Reading an antibody interface with a Planctomycetota carbonic anhydrase

The starting design is an antibody Fv that sits against a helical patch and a neighbouring loop of a carbonic anhydrase from Planctomycetota. Every structure and binding effect described here is computed, not measured.

Target sequence: MTFCTAINCLDGRTQEPVVAYLKNHFKVKYVDMITEAGPVQYLADDPSGQIANSILERTELTIVRHNVVNVAIVAHYNCLGNPVCEKTQKRQLTHARDFLKKKFPKQNIQNFWVDSDWQLNIIE

Starting design: VH: QVQLVQSGAEVKKPGSSVKVSCKASGGLLSSDIFSWVRQAPGQGLEWMGRIYLRYNIANYAQKFQGRVTITADKSTSTAYMELSSLRSEDTAVYYCARDDRGVSPFSSQLALDVWGQGTAVTVSS VL: DIQMTQSPSSLSASVGDRVTITCRASQSVYDYLSWYQQKPGKAPKLLIYATSSLFSGVPSRFSGSGSGTDFTLTITSLQPEDFATYYCQQSDLVSTTFGQGTKVEIK

This is the structural model for those sequences.
């Protein structure tokens, strides 16, 4: 079945590239999208805060309702909601993945970077 | 201190349905999660499904998909399990139990920390 | 579906004995494994959750260990009240499976 979850920026420039890439990458029909302004910063730097808790709640909802096994965390070039350099955003991605994996260890948590050409790249 | 009190024993004919209730003495919280587990005579424990009150969503074991419905009524602090199209192999004791995830919110590790007393359901012609 | 297989299916032991029960999962369940005790005619009781965490009020003679696919429940000094059937369980947000049970009998 046929859903994955994407934790992604609300920035409209990311939406179509993220959906298209993740459908093919995870071989799913639908992407459940959870948006914030630069969500990776909250998962990395404020994981006990209100926004991180809302992201966790909505992630859990997709798992329970759609039996999601694959969860993507997405950061992107020129993120106005998280105006830090690419190196810092990628470090935040690492912390965010580790945090989510502790909460959802049976789920596959993968990090992605949307570059200046608006293409997704897997981050380890 | 939560106690789960279940409805009484039932005798049913094949093809009928049974609805077992489970009343929580401390009330139902929106964060509560409840499972239903059955045990046929001389057999082990078999998980049937659970309800997440926060989302009003029930998940079912594949074996029971299509025959079981799990619901809850917060106004009466009661969870329900209804099993339809009963067969003789559905003769069992049915338990409700609370799924607990400890102090960590949104932990996906669950364990059944409080159990009801069980409801005997006998399916016979 | 994840299969949970317990060994042995039954054992006989004396008061004071050290008892070991194993549980094997057909795929990794991480540390999402719990142990339950059930006496005849009674509902099960939770003993151990998250592989090794002792549930409130459970005597310290009970312990759990393991990871991934292989798990063990140990009773270090068996007491008369410990003669019961023991079940392992894997459980996450979408699936739950019990082992078939291990009956511990008095010798």
């Amino acid at each position: 079945m046929t859903f994955c979850t994407a934790i992604n920026c609300l920035d409209g420039r990311t939406q179509e590239p993220v959906v298209a890439y993740l459908k093919n990458h995870f071989k799913v029909k639908y992407v459940d999208m959870i948006t914030e302004a630069g969500p990776v910063q909250y998962l990395a730097d404020d994981p006990s805060g209100q926004i991180a808790n809302s992201i966790l709640e909505r992630t859990e909802l997709t798992i329970v309702r759609h039996n999601v096994v694959n969860v993507a965390i997405v950061a992107h070039y020129n993120c106005l909601g998280n105006p830090v350099c690419e190196k810092t955003q990628k470090r935040q991605l690492t912390h965010a993945r580790d945090f989510l994996k502790k909460k959802f260890p049976k789920q596959n948590i993968q990090n992605f970077w949307v570059d200046s050409d608006w293409q997704l790249n897997i981050i380890e | 201190q939560v106690q789960l009190v279940q409805s009484g024993a039932e005798v049913k004919k094949p093809g009928s349905s049974v609805k077992v209730s489970c009343k929580a003495s401390g009330g139902l919280l929106s964060s509560d999660i409840f499972s239903w587990v059955r045990q046929a005579p001389g057999q082990g424990l078999e998980w049937m499904g659970r309800i997440y009150l926060r989302y009003n969503i029930a998940n079912y074991a594949q074996k029971f998909q299509g025959r079981v419905t799990i619901t809850a009524d917060k106004s009466t602090s009661t969870a329900y399990m209804e099993l339809s199209s009963l067969r003789s192999e559905d003769t069992a004791v049915y338990y409700c139990a609370r799924d607990d995830r400890g102090v960590s919110p949104f932990s996906s590790q669950l364990a059944l920390d409080v159990w009801g007393q069980g409801t005997a359901v006998t399916v016979s012609s | 579906d994840i299969q949970m297989t317990q060994s042995p299916s039954s054992l006989s032991a004396s008061v004071g004995d050290r008892v070991t029960i194993t549980c094997r999962a057909s795929q990794s369940v991480y540390d999402y494994l719990s142990w339950y005790q059930q006496k005849p005619g009674k509902a099960p009781k939770l003993l151990i959750y998250a592989t090794s965490s002792l549930f409130s009020g459970v005597p310290s003679r009970f312990s759990g260990s393991g990871s991934g696919t292989d798990f063990t429940l140990t009773i270090t000094s068996l007491q008369p009240e410990d003669f019961a059937t023991y079940y392992c369980q894997q459980s996450d947000l979408v699936s739950t499976t019990f082992g078939q049970g291990t009956k511990v009998e008095i010798k």

Binder residues are marked HC for the heavy chain or LC for the light chain, and numbering runs sequentially along each chain instead of following an antibody scheme.

In CDR-H2, HC Tyr52, Arg54, Tyr55 and Ile57 lie along the target helix from Glu57 to Arg65. From CDR-H3, HC Arg101 forms a salt bridge with target Glu60, HC Phe106 rests on the helix, and HC Ser104 and Ser108 hydrogen-bond to target Lys103. LC Tyr30 and Tyr32 cover the target loop at Pro105 and Lys106, LC Gln90 and Asp92 make polar contacts with that lysine, and LC Leu93 touches both helix and loop. Each design is made from and compared with the best so far, called the reference.

Design 1. Problem: Gain, loss or no change from HC Asp100Phe/LC Tyr32Phe? Solution: A predicted gain. HC position 100, in CDR-H3, makes no lasting target contact as either residue. LC Phe32 lies against target Pro105 and Lys106 as the tyrosine does, so the hydroxyl appears dispensable. Elsewhere, HC Asn59 gains a hydrogen bond to the backbone of target Val64. Neither edit can be credited alone, and both carry forward in the new reference.

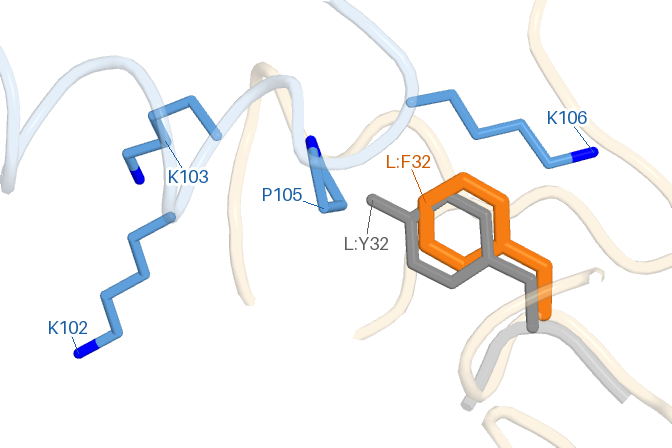
LC Tyr32Phe, with the old side chain gray, the new one orange, and target Lys102, Lys103, Pro105 and Lys106 blue. Each close-up shows one of several predicted models, with close polar atoms joined by dashes; the text goes by what most predictions agree on, which may be fewer bonds.

Design 2. Problem: Should I prioritize HC Tyr55Gly when choosing which binders to make? Solution: No, deprioritize it; predicted binding falls. The tyrosine spreads over target Glu57, Glu60 and Leu61, hydrogen-bonding to the Glu57 backbone and to Glu60. Glycine gives all this up, and LC Gln90 loses its bond to target Lys106. A new backbone hydrogen bond to target Arg65 and a contact between HC Arg54 and target Leu61 apparently cannot compensate.

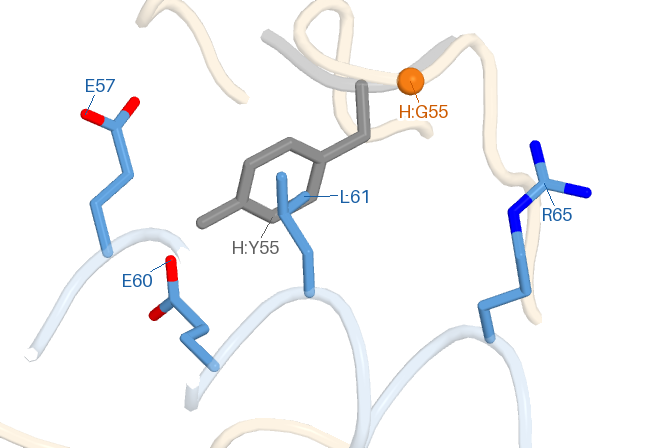
HC Tyr55Gly beside target Glu57, Glu60, Leu61 and Arg65.

Design 3. Problem: How does the LC Tyr30Phe variant bind compared with the reference? Solution: It is predicted to bind about equally well. This CDR-L1 ring still covers target Pro105 and Lys106, but loses its hydrogen bond to the Pro105 backbone. That bond seems to add little, perhaps because water can replace it. The reference keeps its tyrosine.

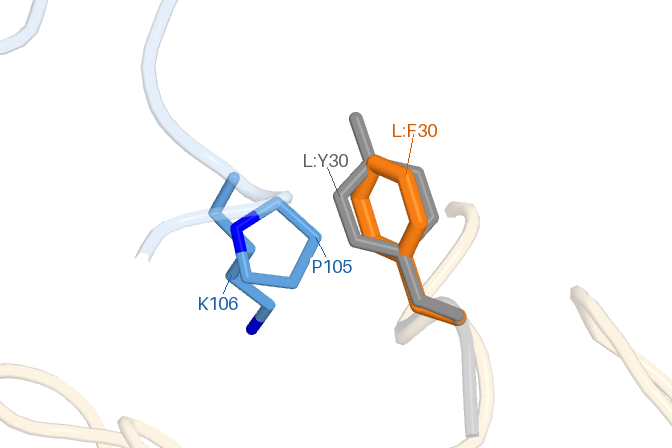
LC Tyr30Phe with target Pro105 and Lys106.

Design 4. Problem: Gain, loss or no change from HC Phe106Tyr? Solution: Essentially no change in the prediction. The CDR-H3 ring stays on target Leu56 and Glu57 and, with its added hydroxyl, also reaches Asn53. The wider contact brings no evident benefit, and the edit is not kept.

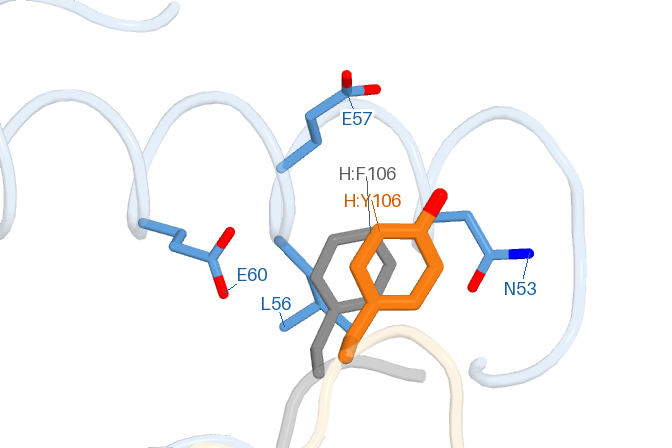
HC Phe106Tyr near target Asn53, Leu56, Glu57 and Glu60.

Design 5. Problem: Should I prioritize HC Tyr52Leu/LC Leu93Thr? Solution: No; predicted binding falls sharply. In the reference, HC Tyr52 leans on target Val64, and LC Leu93 lies among target Glu60, Ile63 and Phe104. The variant cannot be placed reliably on the target, so its contacts are unknown. Losing a ring or putting a small polar residue against a largely nonpolar patch could each hurt, but the pair does not separate them.

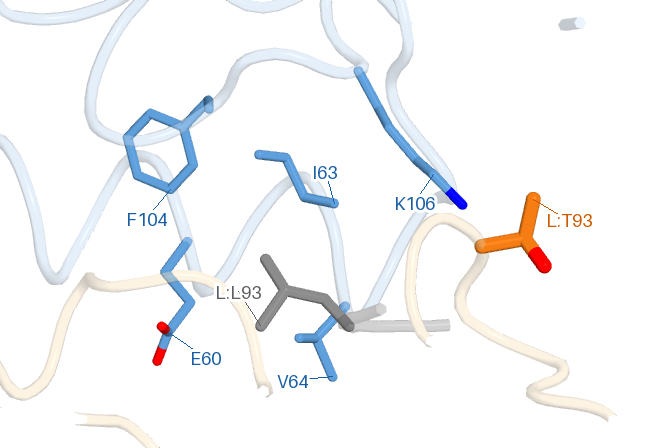
LC Leu93Thr laid onto the reference pose, with target Glu60, Ile63, Val64, Phe104 and Lys106.

Design 6. Problem: How does HC Arg54Gln/HC Tyr55Leu bind compared with the reference? Solution: It is predicted to bind far more weakly. Glutamine lacks the charge behind the reference's salt bridge from HC Arg54 to target Glu57, and leucine cannot supply the tyrosine's hydrogen bonds to target Glu57 and Glu60. Either loss may matter, but no dependable bound structure emerges to show what replaces them.

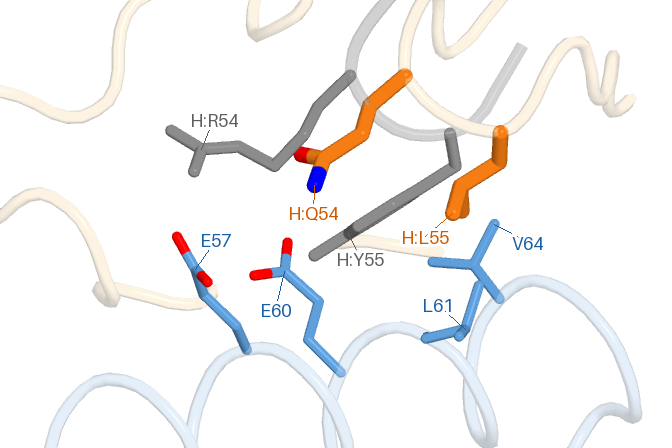
HC Arg54Gln/HC Tyr55Leu with target Glu57, Glu60, Leu61 and Val64.

Design 7. Problem: Gain, loss or no change from HC Tyr52Phe? Solution: No appreciable change is predicted. Phenylalanine preserves the contact with target Val64, although LC Leu93 slips off target Ile63. The ring seems sufficient against a nonpolar valine, which has no side-chain partner for a hydroxyl. The reference stands.

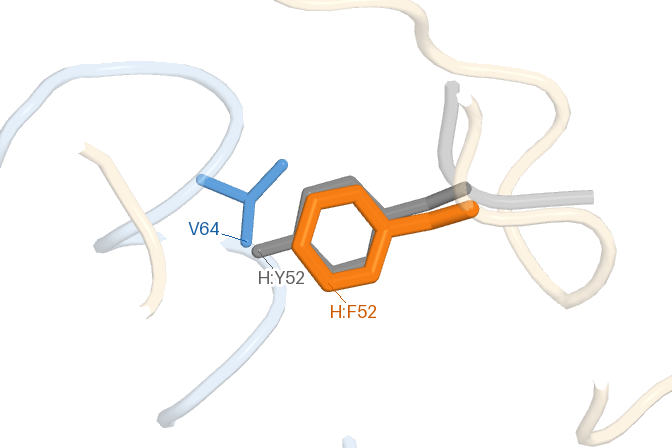
HC Tyr52Phe next to target Val64.

Design 8. Problem: Does HC Tyr55Lys deserve priority among the binders to make? Solution: No; computed binding drops steeply. Lysine touches target Glu60 and Leu61 and forms a salt bridge with Glu60, but loses both the packing and the backbone hydrogen bond at target Glu57. A complementary charge on a flexible chain appears to be a poor substitute for a broad ring with a well-placed hydroxyl.

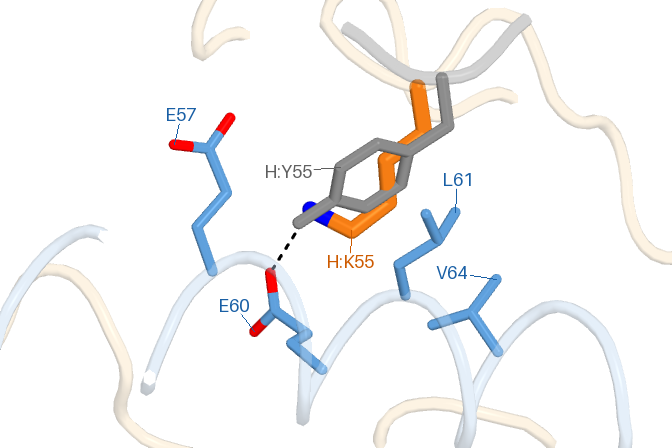
HC Tyr55Lys among target Glu57, Glu60, Leu61 and Val64.

Design 9. Problem: How does HC Tyr52Asn/HC Ile57His compare with the reference? Solution: It is expected to bind much more weakly. Both original CDR-H2 residues press on target Val64, and HC Ile57 also meets target Arg65. More polar replacements plausibly suit the valine poorly, but the variant's placement is too uncertain to confirm this, and neither edit can be blamed alone.

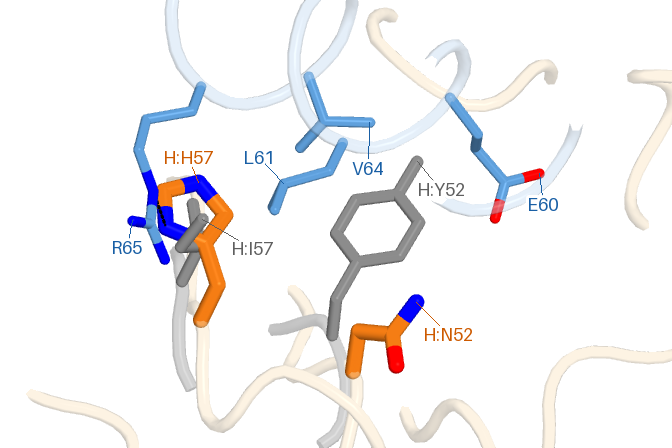
HC Tyr52Asn/HC Ile57His with target Glu60, Leu61, Val64 and Arg65.

Design 10. Problem: Gain, loss or no change from HC Phe106Gln? Solution: About no change in modelled binding. Glutamine keeps the contact with target Leu56 and lets go of Glu57. This position apparently does not need an aromatic ring, though the reference retains phenylalanine.

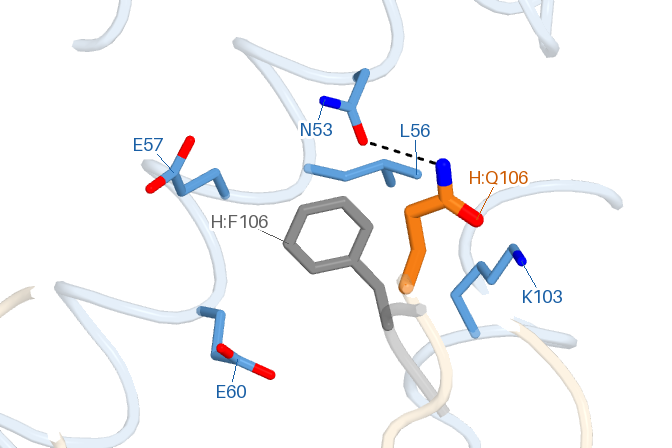
HC Phe106Gln near target Asn53, Leu56, Glu57, Glu60 and Lys103.

Design 11. Problem: Should I prioritize HC Phe106Arg? Solution: No particular reason; predicted binding is about the same. Arginine maintains the packing against target Leu56 and Glu57 and adds salt bridges to Glu57 and Glu60, while LC Gln90 loses its bond to target Lys106. The cost of stripping water from charged groups may cancel their attraction. The edit is left behind.

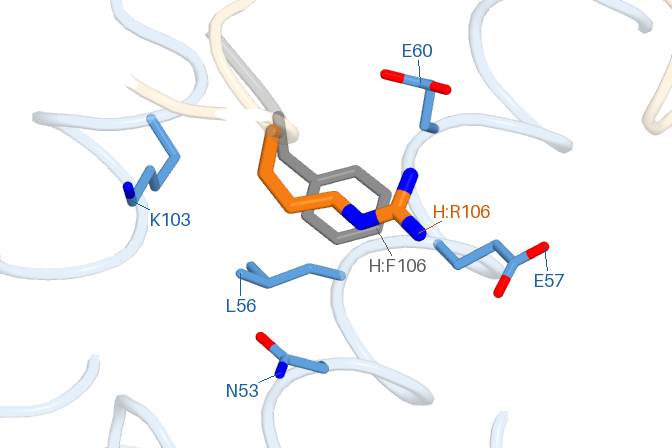
HC Phe106Arg with target Asn53, Leu56, Glu57, Glu60 and Lys103.

Design 12. Problem: How does HC Ser108Asp bind relative to the reference? Solution: More weakly, by prediction. This CDR-H3 serine hydrogen-bonds to the backbone of target Lys103, whereas aspartate lies against target Phe104 and Pro105. LC Tyr30 and LC Gln90 lose their hydrogen bonds to the target loop, and LC Leu93 leaves target Phe104. A carboxylate cannot donate a hydrogen bond as serine can, and its bulk and charge may unsettle these neighbours.

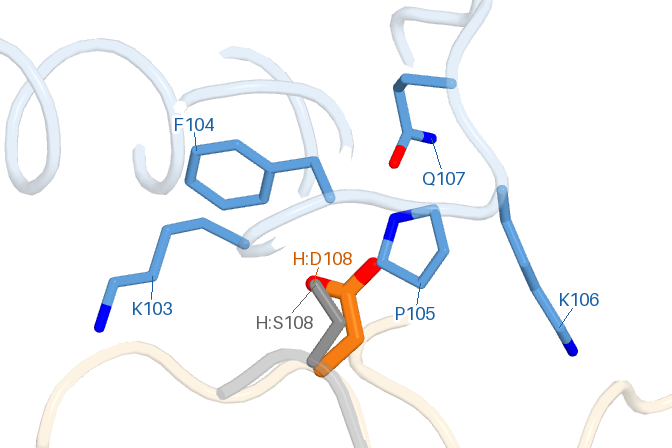
HC Ser108Asp alongside target Lys103, Phe104, Pro105, Lys106 and Gln107.

Design 13. Problem: Gain, loss or no change from LC Leu93Ile? Solution: A computed gain. This CDR-L3 position still touches target Glu60, Ile63 and Phe104. Next door, LC Val94 shifts from target Ile63 to Lys106, while LC Gln90 loses its bond to that lysine. Isoleucine branches closer to the backbone and may fit the patch better, though the contacts alone do not explain the gain. This design becomes the reference.

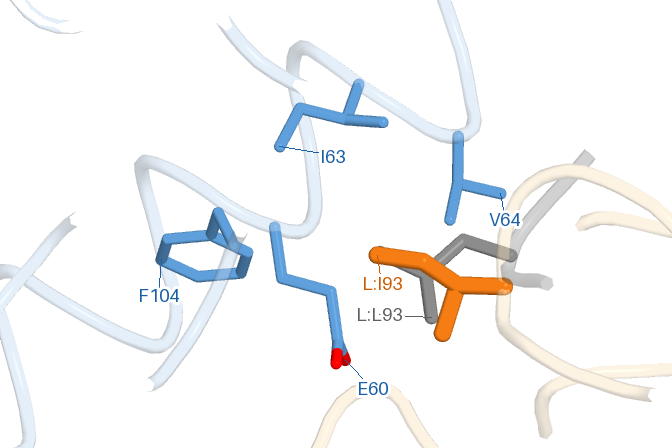
LC Leu93Ile among target Glu60, Ile63, Val64 and Phe104.

Design 14. Problem: Should HC Tyr55Val be a priority to make? Solution: No; predicted binding falls a long way. Valine retains only the contact with target Leu61, abandoning the packing and hydrogen bonds at Glu57 and Glu60. It is short, has no hydroxyl, and seems unable to cover the helix as tyrosine does.

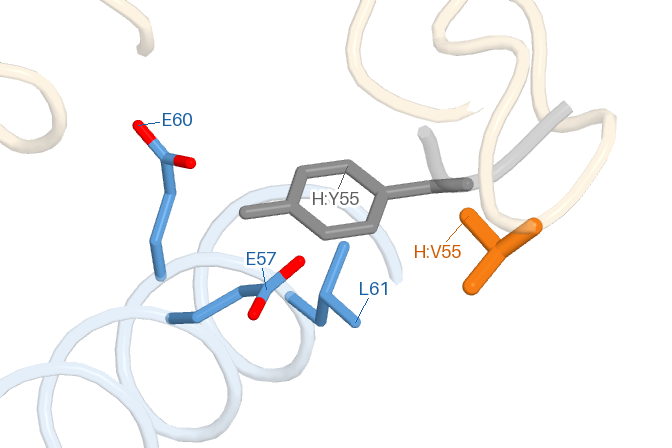
HC Tyr55Val beside target Glu57, Glu60 and Leu61.

Design 15. Problem: How does LC Tyr30Glu bind compared with the reference? Solution: It is modelled as binding more weakly. Glutamate still touches target Pro105 but loses the backbone hydrogen bond and the contact with Lys106. It forms no salt bridge with that lysine, which gains a hydrogen bond from LC Ser95. Since phenylalanine is tolerated here, the missing ring or the added charge is a likelier cause than the missing hydroxyl.

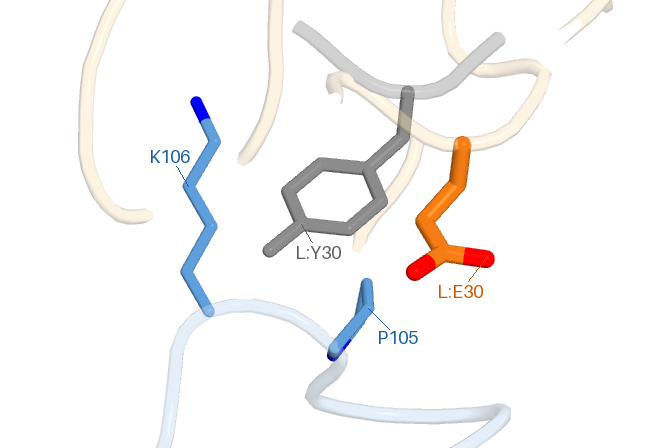
LC Tyr30Glu next to target Pro105 and Lys106.

Design 16. Problem: Gain, loss or no change from HC Tyr55Met? Solution: A predicted loss. Methionine reaches target Leu61 but neither glutamate, and HC Ile57 comes away from target Val64. Nonpolar bulk alone appears insufficient. The contacts do not explain why methionine and glycine cost less here than valine and lysine.

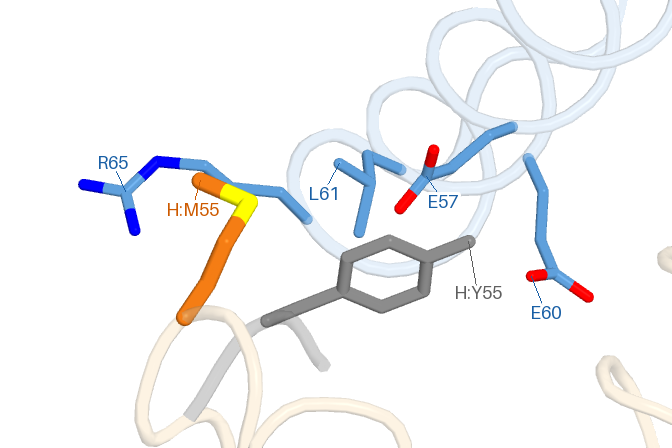
HC Tyr55Met with target Glu57, Glu60, Leu61 and Arg65.

Design 17. Problem: Should I prioritize HC Ile57Val? Solution: Yes, prioritize it; predicted binding rises. Valine is one carbon smaller yet keeps the contacts with target Val64 and Arg65, and the backbone of HC Tyr55 gains a hydrogen bond to that arginine. The trimmed side chain may let CDR-H2 settle closer to the helix. The edit joins the reference.

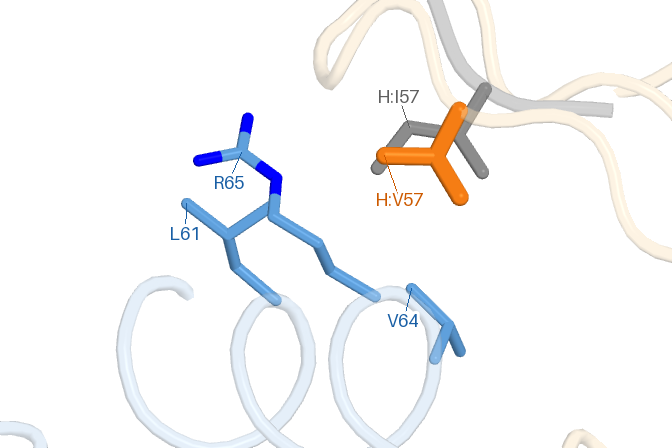
HC Ile57Val near target Leu61, Val64 and Arg65.

The best design overall is design 17, which carries HC Ile57Val/HC Asp100Phe/LC Tyr32Phe/LC Leu93Ile. It is predicted to bind far better than the starting design, and its interface is modelled with confidence.

Final design: VH: QVQLVQSGAEVKKPGSSVKVSCKASGGLLSSDIFSWVRQAPGQGLEWMGRIYLRYNVANYAQKFQGRVTITADKSTSTAYMELSSLRSEDTAVYYCARDFRGVSPFSSQLALDVWGQGTAVTVSS VL: DIQMTQSPSSLSASVGDRVTITCRASQSVYDFLSWYQQKPGKAPKLLIYATSSLFSGVPSRFSGSGSGTDFTLTITSLQPEDFATYYCQQSDIVSTTFGQGTKVEIK

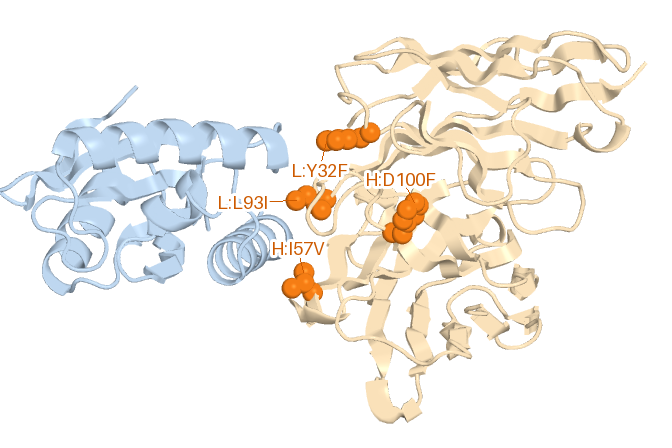
The whole final complex, with the target pale blue, the binder pale orange, and side chains that differ from the start as orange spheres.

Along the target helix, the predictions favor tyrosine at HC 55 above all. It finally spans target Glu57, Glu60, Leu61 and Val64, and every replacement tried fares worse. Around target Val64, they favor an aromatic ring at HC 52 and a compact valine at HC 57. Between helix and loop, isoleucine is preferred to leucine at LC 93. At the loop, they favor a ring at LC 30 and serine over aspartate at HC 108. Phenylalanines at HC 100 and LC 32 are supported only as a pair.

The final interface also holds salt bridges from HC Arg54, HC Arg101 and LC Asp92 to target Glu57, Glu60 and Lys106 respectively, though none is tested alone. HC 106 accepts aromatic, polar or positive side chains with little predicted effect, even when new salt bridges form. The predictions argue against trading the rings at HC 55 or LC 30 for charges that merely look complementary, and against the paired edits that put more polar residues by target Ile63 and Val64. They favor keeping those contacts and making small adjustments to nonpolar shape.